The target is an RRQRL motif-containing zinc-binding protein from Saccharopolyspora.

Target sequence: MYDQAQRTLTNVELWDGRNVWCHGRIDGLPAFKWGQAPAGLATLAQLHAATPKLQRRRGQDPYAVLFWWSRRFGRRTANLYRVDQAVPAQPMTPRRHEALFKAYLAHFICRSCGQEQAEYLPTTTWMCPACAKAAGTWEIAA

Starting minibinder sequence: GKAASKKKSASSKEARKSAIFPFAAELLVLYDRLLGSPNSNEEEDKDFEALIEEAMNKAKKILNNDDASEEDLEDLLQELAALYDELQEAIDDQ

This is the structural model for those sequences.
């Protein structure tokens, strides 16, 4: 009854003269569904994943908003930035990659017993459930 | 051909697997930075931790296991990307 495809598509002219359809506006900016953003717009993660790697220029304003649905959190949004205004980011070096790998794995090593766990450790305790229970840390229940 | 399709599929899966791990590690660096911020919000941090925990566990399983489907890898990359944007925006607002 109300799951009608609601947001009337509206036309917006982009910075380069392209006319595209958007799903209305969010925070005053043209809104696009996940996977439907026009070429030349990217989220921060998409800039980060670019080859070569990019990052938002400091102070760069968003041009549009990307939206999608998360099972856990409902509607989510991310800002879209013009790619032609982005700047190069530092590349991934072997030394940086190794440091990131070590930091990642440390989140799986219980600081009390030293055993590598199958699951990510809570940042509030840094302990596996057995060690946290033995230490009397109550917030680990459920 | 069939051989080209199979090789392309395997190459795409390998590319996704090799992207996931560094991305998950960078997310943890961003999250650690947010938690160390003087402006941290306990309710928002708790919501992030649940998402971070789920993503890190999925990444760990992929690190230890070759059985992930293309769909599982794509879903994880999408979730990592969403977390990256949220964390980076939160940090930039500091």
């Amino acid at each position: 009854m109300y799951d009608q495809a609601q947001r009337t598509l509206t036309n917006v002219e982009l910075w380069d003269g392209r006319n595209v359809w958007c799903h209305g506006r969010i925070d005053g900016l043209p809104a696009f569904k996940w996977g439907q953003a026009p070429a030349g717009l990217a989220t921060l993660a998409q800039l980060h994943a670019a080859t070569p790697k990019l990052q938002r220029r400091r102070g760069q304003d968003p041009y549009a908003v990307l939206f999608w649905w998360s099972r856990r959190f409902g509607r989510r949004t991310a800002n879209l930035y013009r790619v032609d205004q982005a700047v190069p980011a530092q590349p991934m070096t072997p030394r940086r990659h190794e440091a990131l790998f070590k930091a990642y794995l440390a989140h799986f090593i219980c600081r009390s017993c030293g055993q590598e766990q199958a699951e990510y450790l809570p940042t509030t305790t840094w302990m596996c459930p057995a060690c946290a229970k033995a230490a009397g840390t109550w917030e680990i229940a459920a | 051909g069939k051989a080209a399709s199979k090789k392309k599929s395997a190459s795409s899966k390998e590319a996704r697997k090799s992207a996931i791990f560094p991305f998950a590690a960078e997310l943890l660096v961003l999250y650690d930075r947010l938690l160390g911020s003087p402006n941290s919000n306990e309710e928002e941090d708790k919501d992030f931790e649940a998402l971070i925990e789920e993503a890190m566990n999925k990444a760990k399983k992929i690190l230890n296991n070759d059985d992930a489907s293309e769909e599982d890898l794509e879903d994880l990359l999408q979730e990592l990307a969403a977390l990256y944007d949220e964390l980076q925006e939160a940090i930039d607002d500091q």

Every structure and binding effect described here is a computational prediction, not a measurement.

## Mutant 1

L51W+L63Y alters two helix 2 residues of the starting binder, which is the first reference. L51 packs on target F73, while L63 only grazes target F101, Y104 and L105. The predicted change in binding is a decrease. No reliable pose emerges; the aromatic rings may be too bulky, but neither change is isolated.

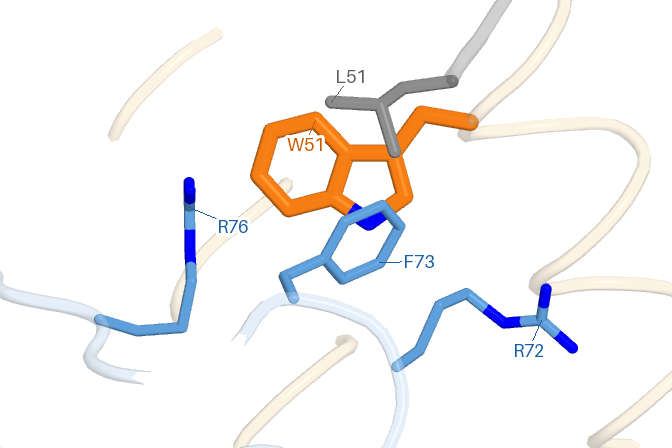
Binder L51W near target R72, F73 and R76, with the old side chain gray, the new one orange and target residues blue. The close-ups each come from a single predicted structure, whose polar contacts are dashed; the description keeps to bonds found in a majority of the models.

## Mutant 2

A81M lengthens a helix 3 side chain that scarcely reaches target A45. The mutant is predicted to gain affinity and becomes the reference. M81 packs on target A45 and Q46, and binder F23 also gains contact with A45. The flexible, nonpolar methionine probably fills space that alanine leaves empty.

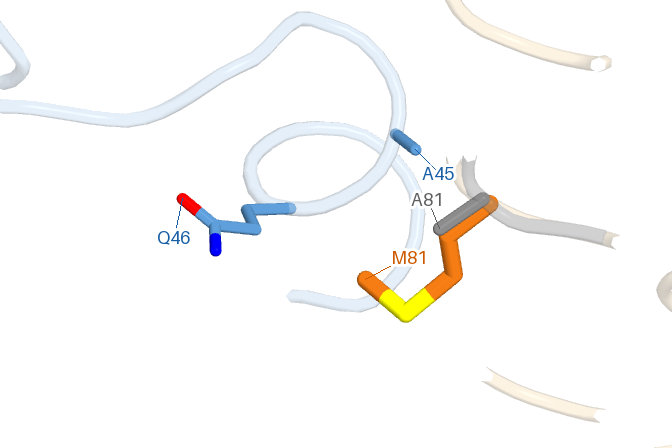
Binder A81M with target A45 and Q46.

## Mutant 3

E53D+M81Q+E89Q alters E53, which rests on target Y120, the newly added M81, and E89, which packs on target L44, pairs with R56 and hydrogen-bonds to N79 and Y81. Modelling places its binding below the reference. D53 hardly reaches Y120, Q81 loses Q46, and Q89 keeps only the N79 hydrogen bond. Reduced packing and the lost salt bridge may both contribute.

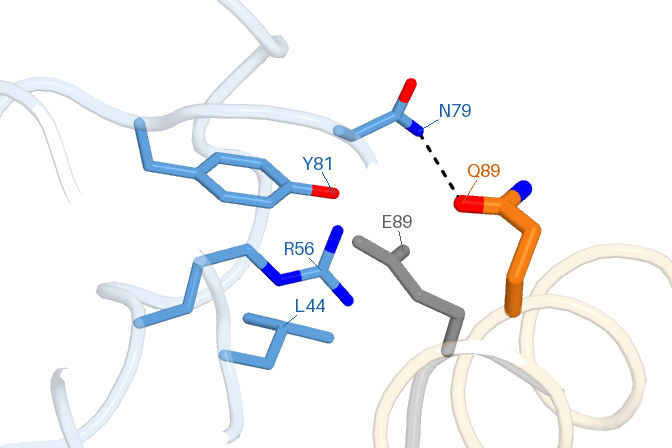
Binder E89Q with target L44, R56, N79 and Y81.

## Mutant 4

E49D+M56V shortens two helix 2 residues. E49 hydrogen-bonds to target T123, and M56 packs on target Y104 and Y120, with a backbone hydrogen bond to Y104. Versus the reference, the mutant is predicted to bind better, and both changes are kept. D49 has no stable contact, while V56 retains the backbone bond and Y120 packing. These contacts do not explain the gain.

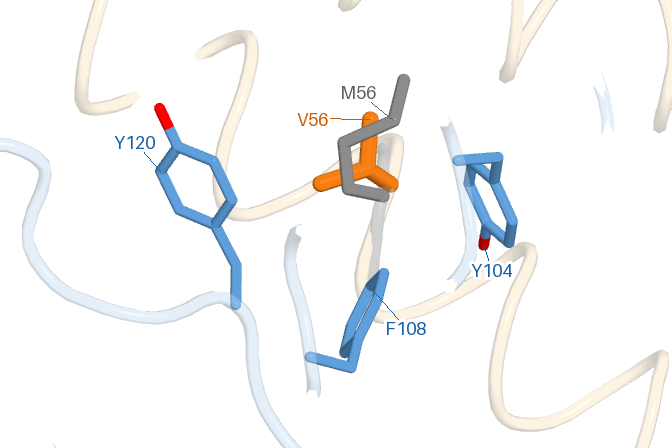
Binder M56V with target Y104, F108 and Y120.

## Mutant 5

In A24S+N57D+L63I, A24 of helix 1 packs on target Y104, N57 packs on target E119 and hydrogen-bonds to the Y120 backbone, and L63 brushes target L105. The mutant underperforms the reference in predicted binding. D57 keeps its contacts but brings a negative charge beside E119, a plausible source of repulsion. S24 and I63 recede from the target, and binder V56 and K60 lose their backbone bonds to Y104.

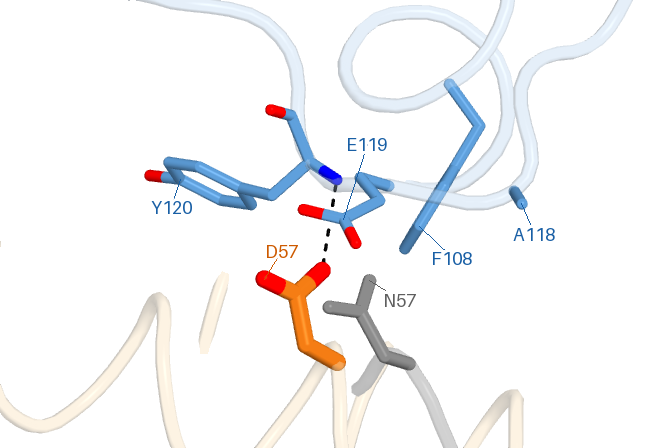
Binder N57D with target F108, A118, E119 and Y120.

## Mutant 6

E79R+Y84W+E86V lies in helix 3. E79 and E86 form salt bridges with target R76, and Y84 packs on target L44, A45 and H48, hydrogen-bonding to the last. The computed effect on binding is a large decrease, with no dependable pose. Removing both acidic partners of R76 while adding a positive charge nearby is a likely cause, though the larger tryptophan may also fit poorly.

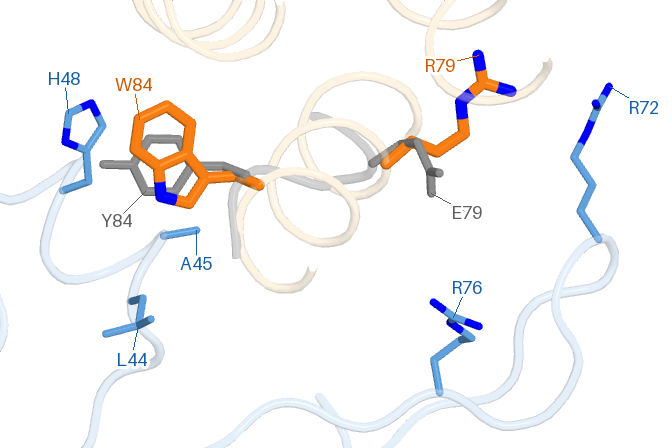
Binder Y84W and E79R with target L44, A45, H48, R72 and R76.

## Mutant 7

In A25M+K58E+K60R, A25 packs on target L100 and Y104, and K58 has no lasting contact. K60 touches target Y104, L105 and F108 and pairs with E116. The mutant is expected to gain affinity and replaces the reference. M25 extends its packing to target H97 and F101, and E58 sits just within reach of target R72. R60 keeps F108 and E116, trading Y104 and L105 for hydrogen bonds to the target backbone at Q117 and A118. Broader nonpolar packing and arginine's extra hydrogen-bond donors could both help.

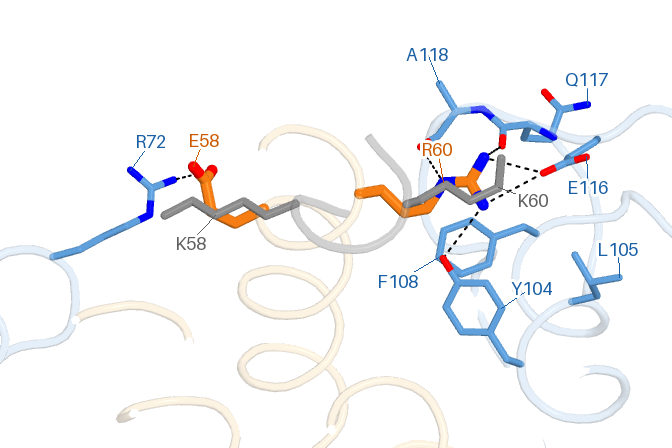
Binder K60R and K58E with target R72, Y104, L105, F108, E116, Q117 and A118.

## Mutant 8

A19L+L51M+A90V changes one residue in each helix, none in steady contact with the target in the current reference. Modelling puts its binding about level with the reference, which is retained. M51 gains packing on target F73, while binder D85 loses packing on target L44. L19 and V90 stay clear of the target, so their added bulk probably matters little.

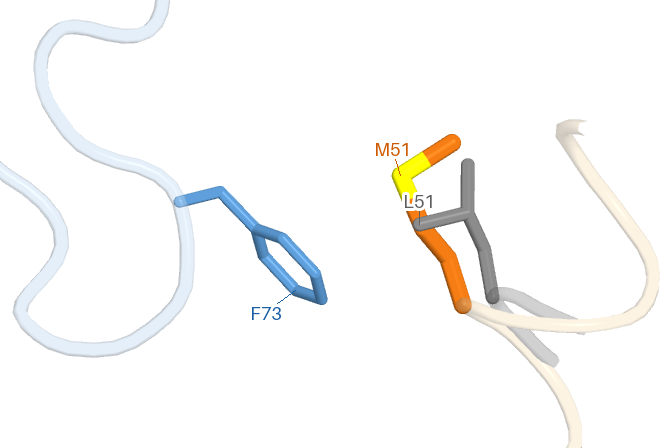
Binder L51M with target F73.

## Mutant 9

G1H+E26D alters the noncontacting first residue and E26 of helix 1, which hydrogen-bonds to target H48, packs on L100 and pairs with R96. Versus the reference, predicted binding is far worse. D26 keeps H48 but loses the other two, and binder R60 loses its salt bridge to target E116. Since H1 makes no contact, aspartate's shorter reach is the likelier cause.

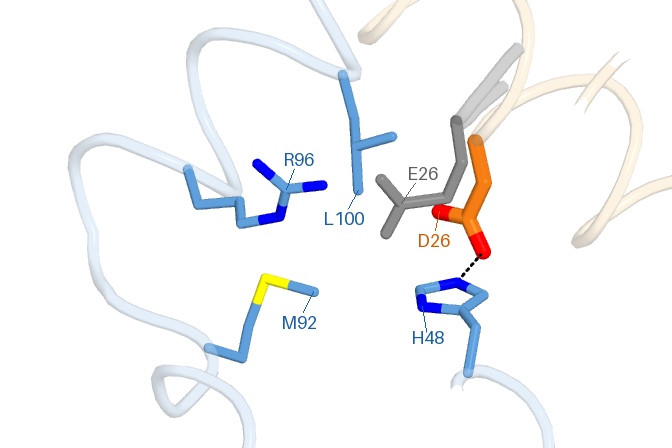
Binder E26D with target H48, M92, R96 and L100.

## Mutant 10

In L28G+A82I+D85E, L28 packs on target Y104, H107 and Y120, A82 rests on target W68, and D85 hydrogen-bonds to the target backbone at L44 and A45. The mutant falls far short of the reference in predicted binding, and its pose is uncertain. Glycine removes a packing side chain and can weaken a helix, while the other two changes may crowd close contacts.

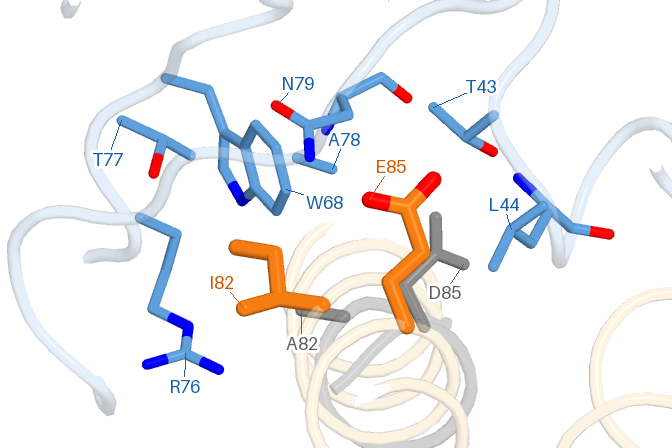
Binder D85E and A82I, laid onto the earlier design's pose, with target L44, W68, R76 and neighbouring residues.

## Mutant 11

E58I+D75N removes two acids. E58 lightly touches target R72, and D75 of helix 3 hydrogen-bonds to target S70 and the R71 backbone. The predicted change in binding is a large decrease. Neither new residue holds a contact, and binder F21 and M25 lose packing on target F101. The arginine-rich target loop probably favors negative charge opposite it.

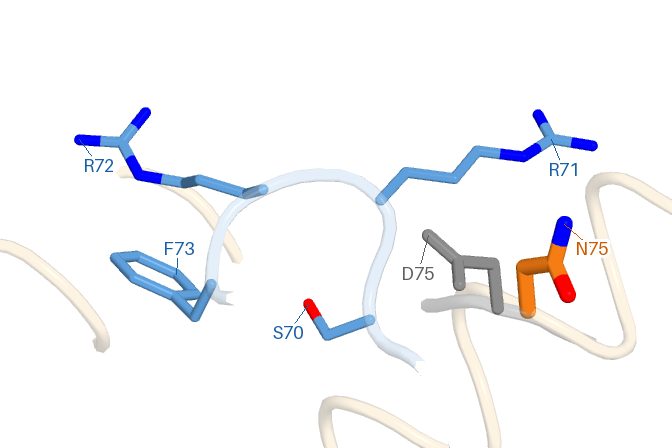
Binder D75N with target S70, R71, R72 and F73.

## Mutant 12

In E58D+R60I+L83E, E58 and L83 only skim target R72 and R76, respectively, while R60 engages target F108, E116, Q117 and A118. The mutant is predicted to lose much affinity. The pose shifts: I60 packs on target H107 and Y120, D58 pairs with R72, and E83 has no contact. Isoleucine cannot reproduce arginine's polar bonds, which may explain the shift, although the other changes could contribute.

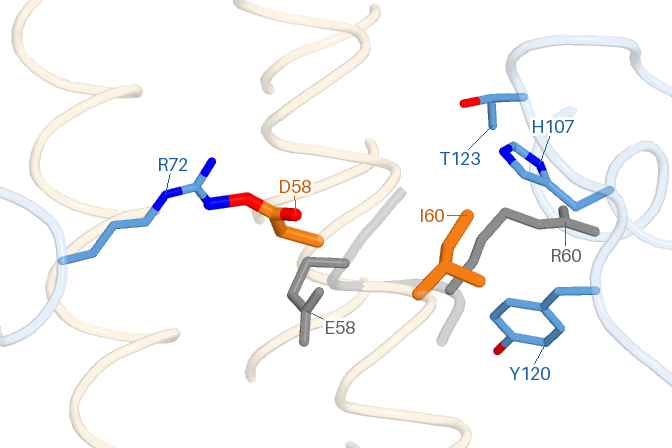
Binder R60I and E58D with target R72, H107, Y120 and T123, the old binder laid onto the new pose.

## Mutant 13

N57T replaces the asparagine that packs on target E119 and hydrogen-bonds to the Y120 backbone. Modelling places its binding far below the reference. T57 makes only glancing contact with both, and binder M25, D32 and L35 lose contacts elsewhere. This single change suggests that the reach and hydrogen bonding of asparagine help seat the whole binder.

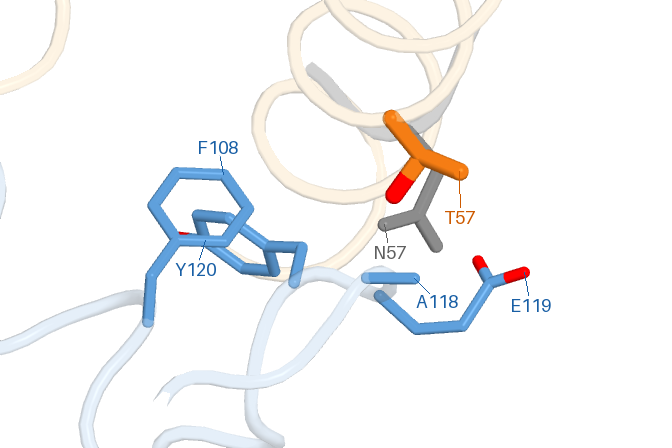
Binder N57T with target F108, A118, E119 and Y120.

## Mutant 14

N57T+R60K repeats that change and restores lysine where R60 binds target F108, E116, Q117 and A118. Versus the reference, the mutant is expected to bind far worse. T57 again lacks the Y120 hydrogen bond, while K60 keeps all these partners except A118. N57T alone produces a large loss, so the effect of lysine is unclear.

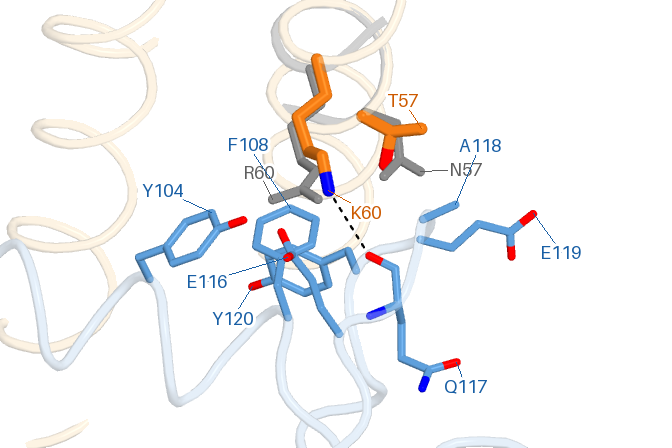
Binder R60K and N57T with target Y104, F108 and E116 through Y120.

## Mutant 15

In E53L+N57S+D72Q, E53 packs on target Y120, N57 bonds to that residue's backbone, and D72 pairs with target R71. The mutant greatly underperforms the reference in predicted binding. L53 retains its packing, but S57 loses the hydrogen bond and Q72 the salt bridge. Serine, like threonine, appears too short at position 57, though the lost charge may add to the cost.

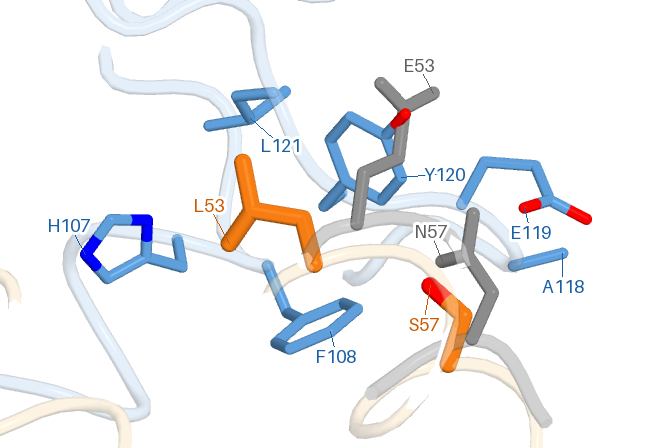
Binder N57S and E53L with target H107, F108 and A118 through L121.

## Mutant 16

In D75E+E79H, D75 hydrogen-bonds to target S70 and R71, while E79 packs on target F73 and pairs with R76. The computed change in binding is essentially none, and the reference stays. E75 gains a salt bridge to R71 and a hydrogen bond to the target R72 backbone. H79 keeps F73 but loses R76, so gains and losses may cancel.

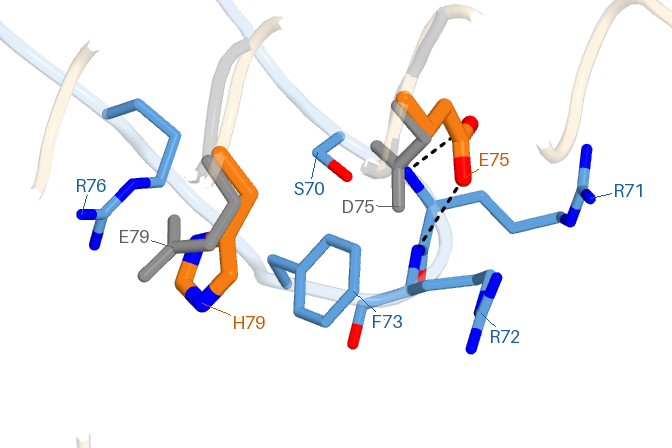
Binder D75E and E79H with target S70, R71, R72, F73 and R76.

## Mutant 17

In L28V+E54V+E79D, L28 packs on target Y104, H107 and Y120, E54 and E79 both touch target F73, and E79 pairs with target R76. The mutant is predicted to gain affinity and becomes the reference. V28 keeps Y104 and H107, and V54 keeps F73. D79 exchanges R76 for a salt bridge to target R72 and a hydrogen bond to S70, while binder A55 and L76 gain packing on F73 and R72, respectively. A closer fit to this loop may explain the gain, but no change is isolated.

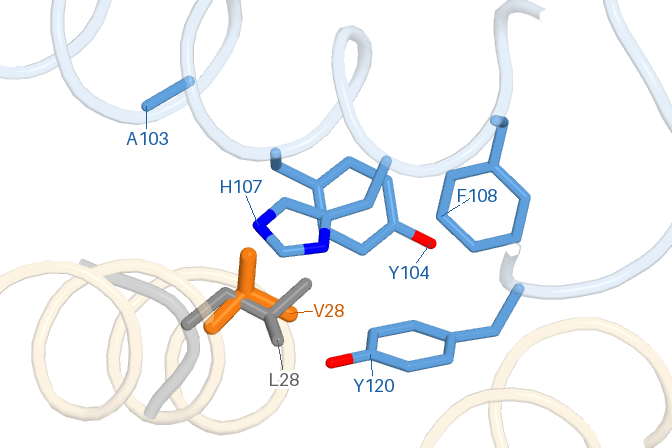
Binder L28V with target A103, Y104, H107, F108 and Y120.

## Final design

Mutant 17 is the best design overall, with a confidently modelled interface and far better predicted binding than the start. It carries A25M+L28V+E49D+E54V+M56V+K58E+K60R+E79D+A81M.

Final sequence: GKAASKKKSASSKEARKSAIFPFAMELVVLYDRLLGSPNSNEEEDKDFDALIEVAVNEARKILNNDDASEEDLEDLLQDLMALYDELQEAIDDQ

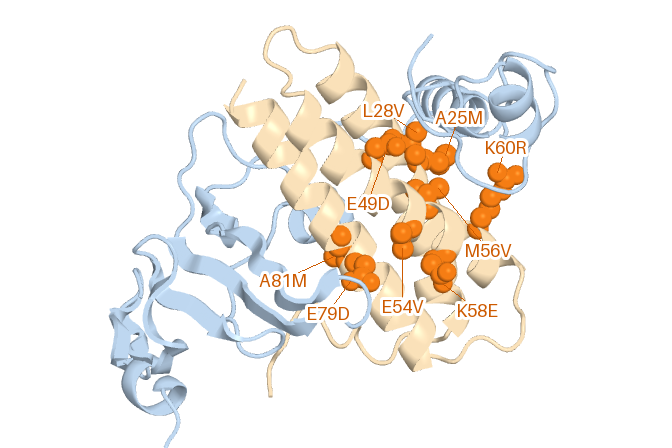
The final complex, with the target pale blue, the binder pale orange and side chains that differ from the start as orange spheres.

## What the target wants

The predictions favor nonpolar packing from binder F21, M25 and V28 on the target helix spanning H97 to H107, and from M81 on target A45 and Q46. Binder position 57 favors asparagine, which bonds to the target Y120 backbone without bringing a like charge beside E119. Beyond M81 and N57, the evidence comes from combined changes or modelled contacts. It supports a long basic residue at binder position 60, facing target E116, and glutamate at 26, facing target H48 and L100.

Acids at binder positions 58, 72, 75, 79 and 86 suit target R71, R72 and R76, although histidine at 79 is tolerated alongside E75. Binder Y84, D85 and E89 hold the region around target L44, with E89 also pairing with R56.

The predictions argue against threonine, serine or aspartate at binder position 57, shortening E26, and stripping negative charge from the face opposite the target arginines. Glycine at 28, isoleucine at 60, and large aromatics at 51 and 63 also merit caution, though each appears only alongside other changes.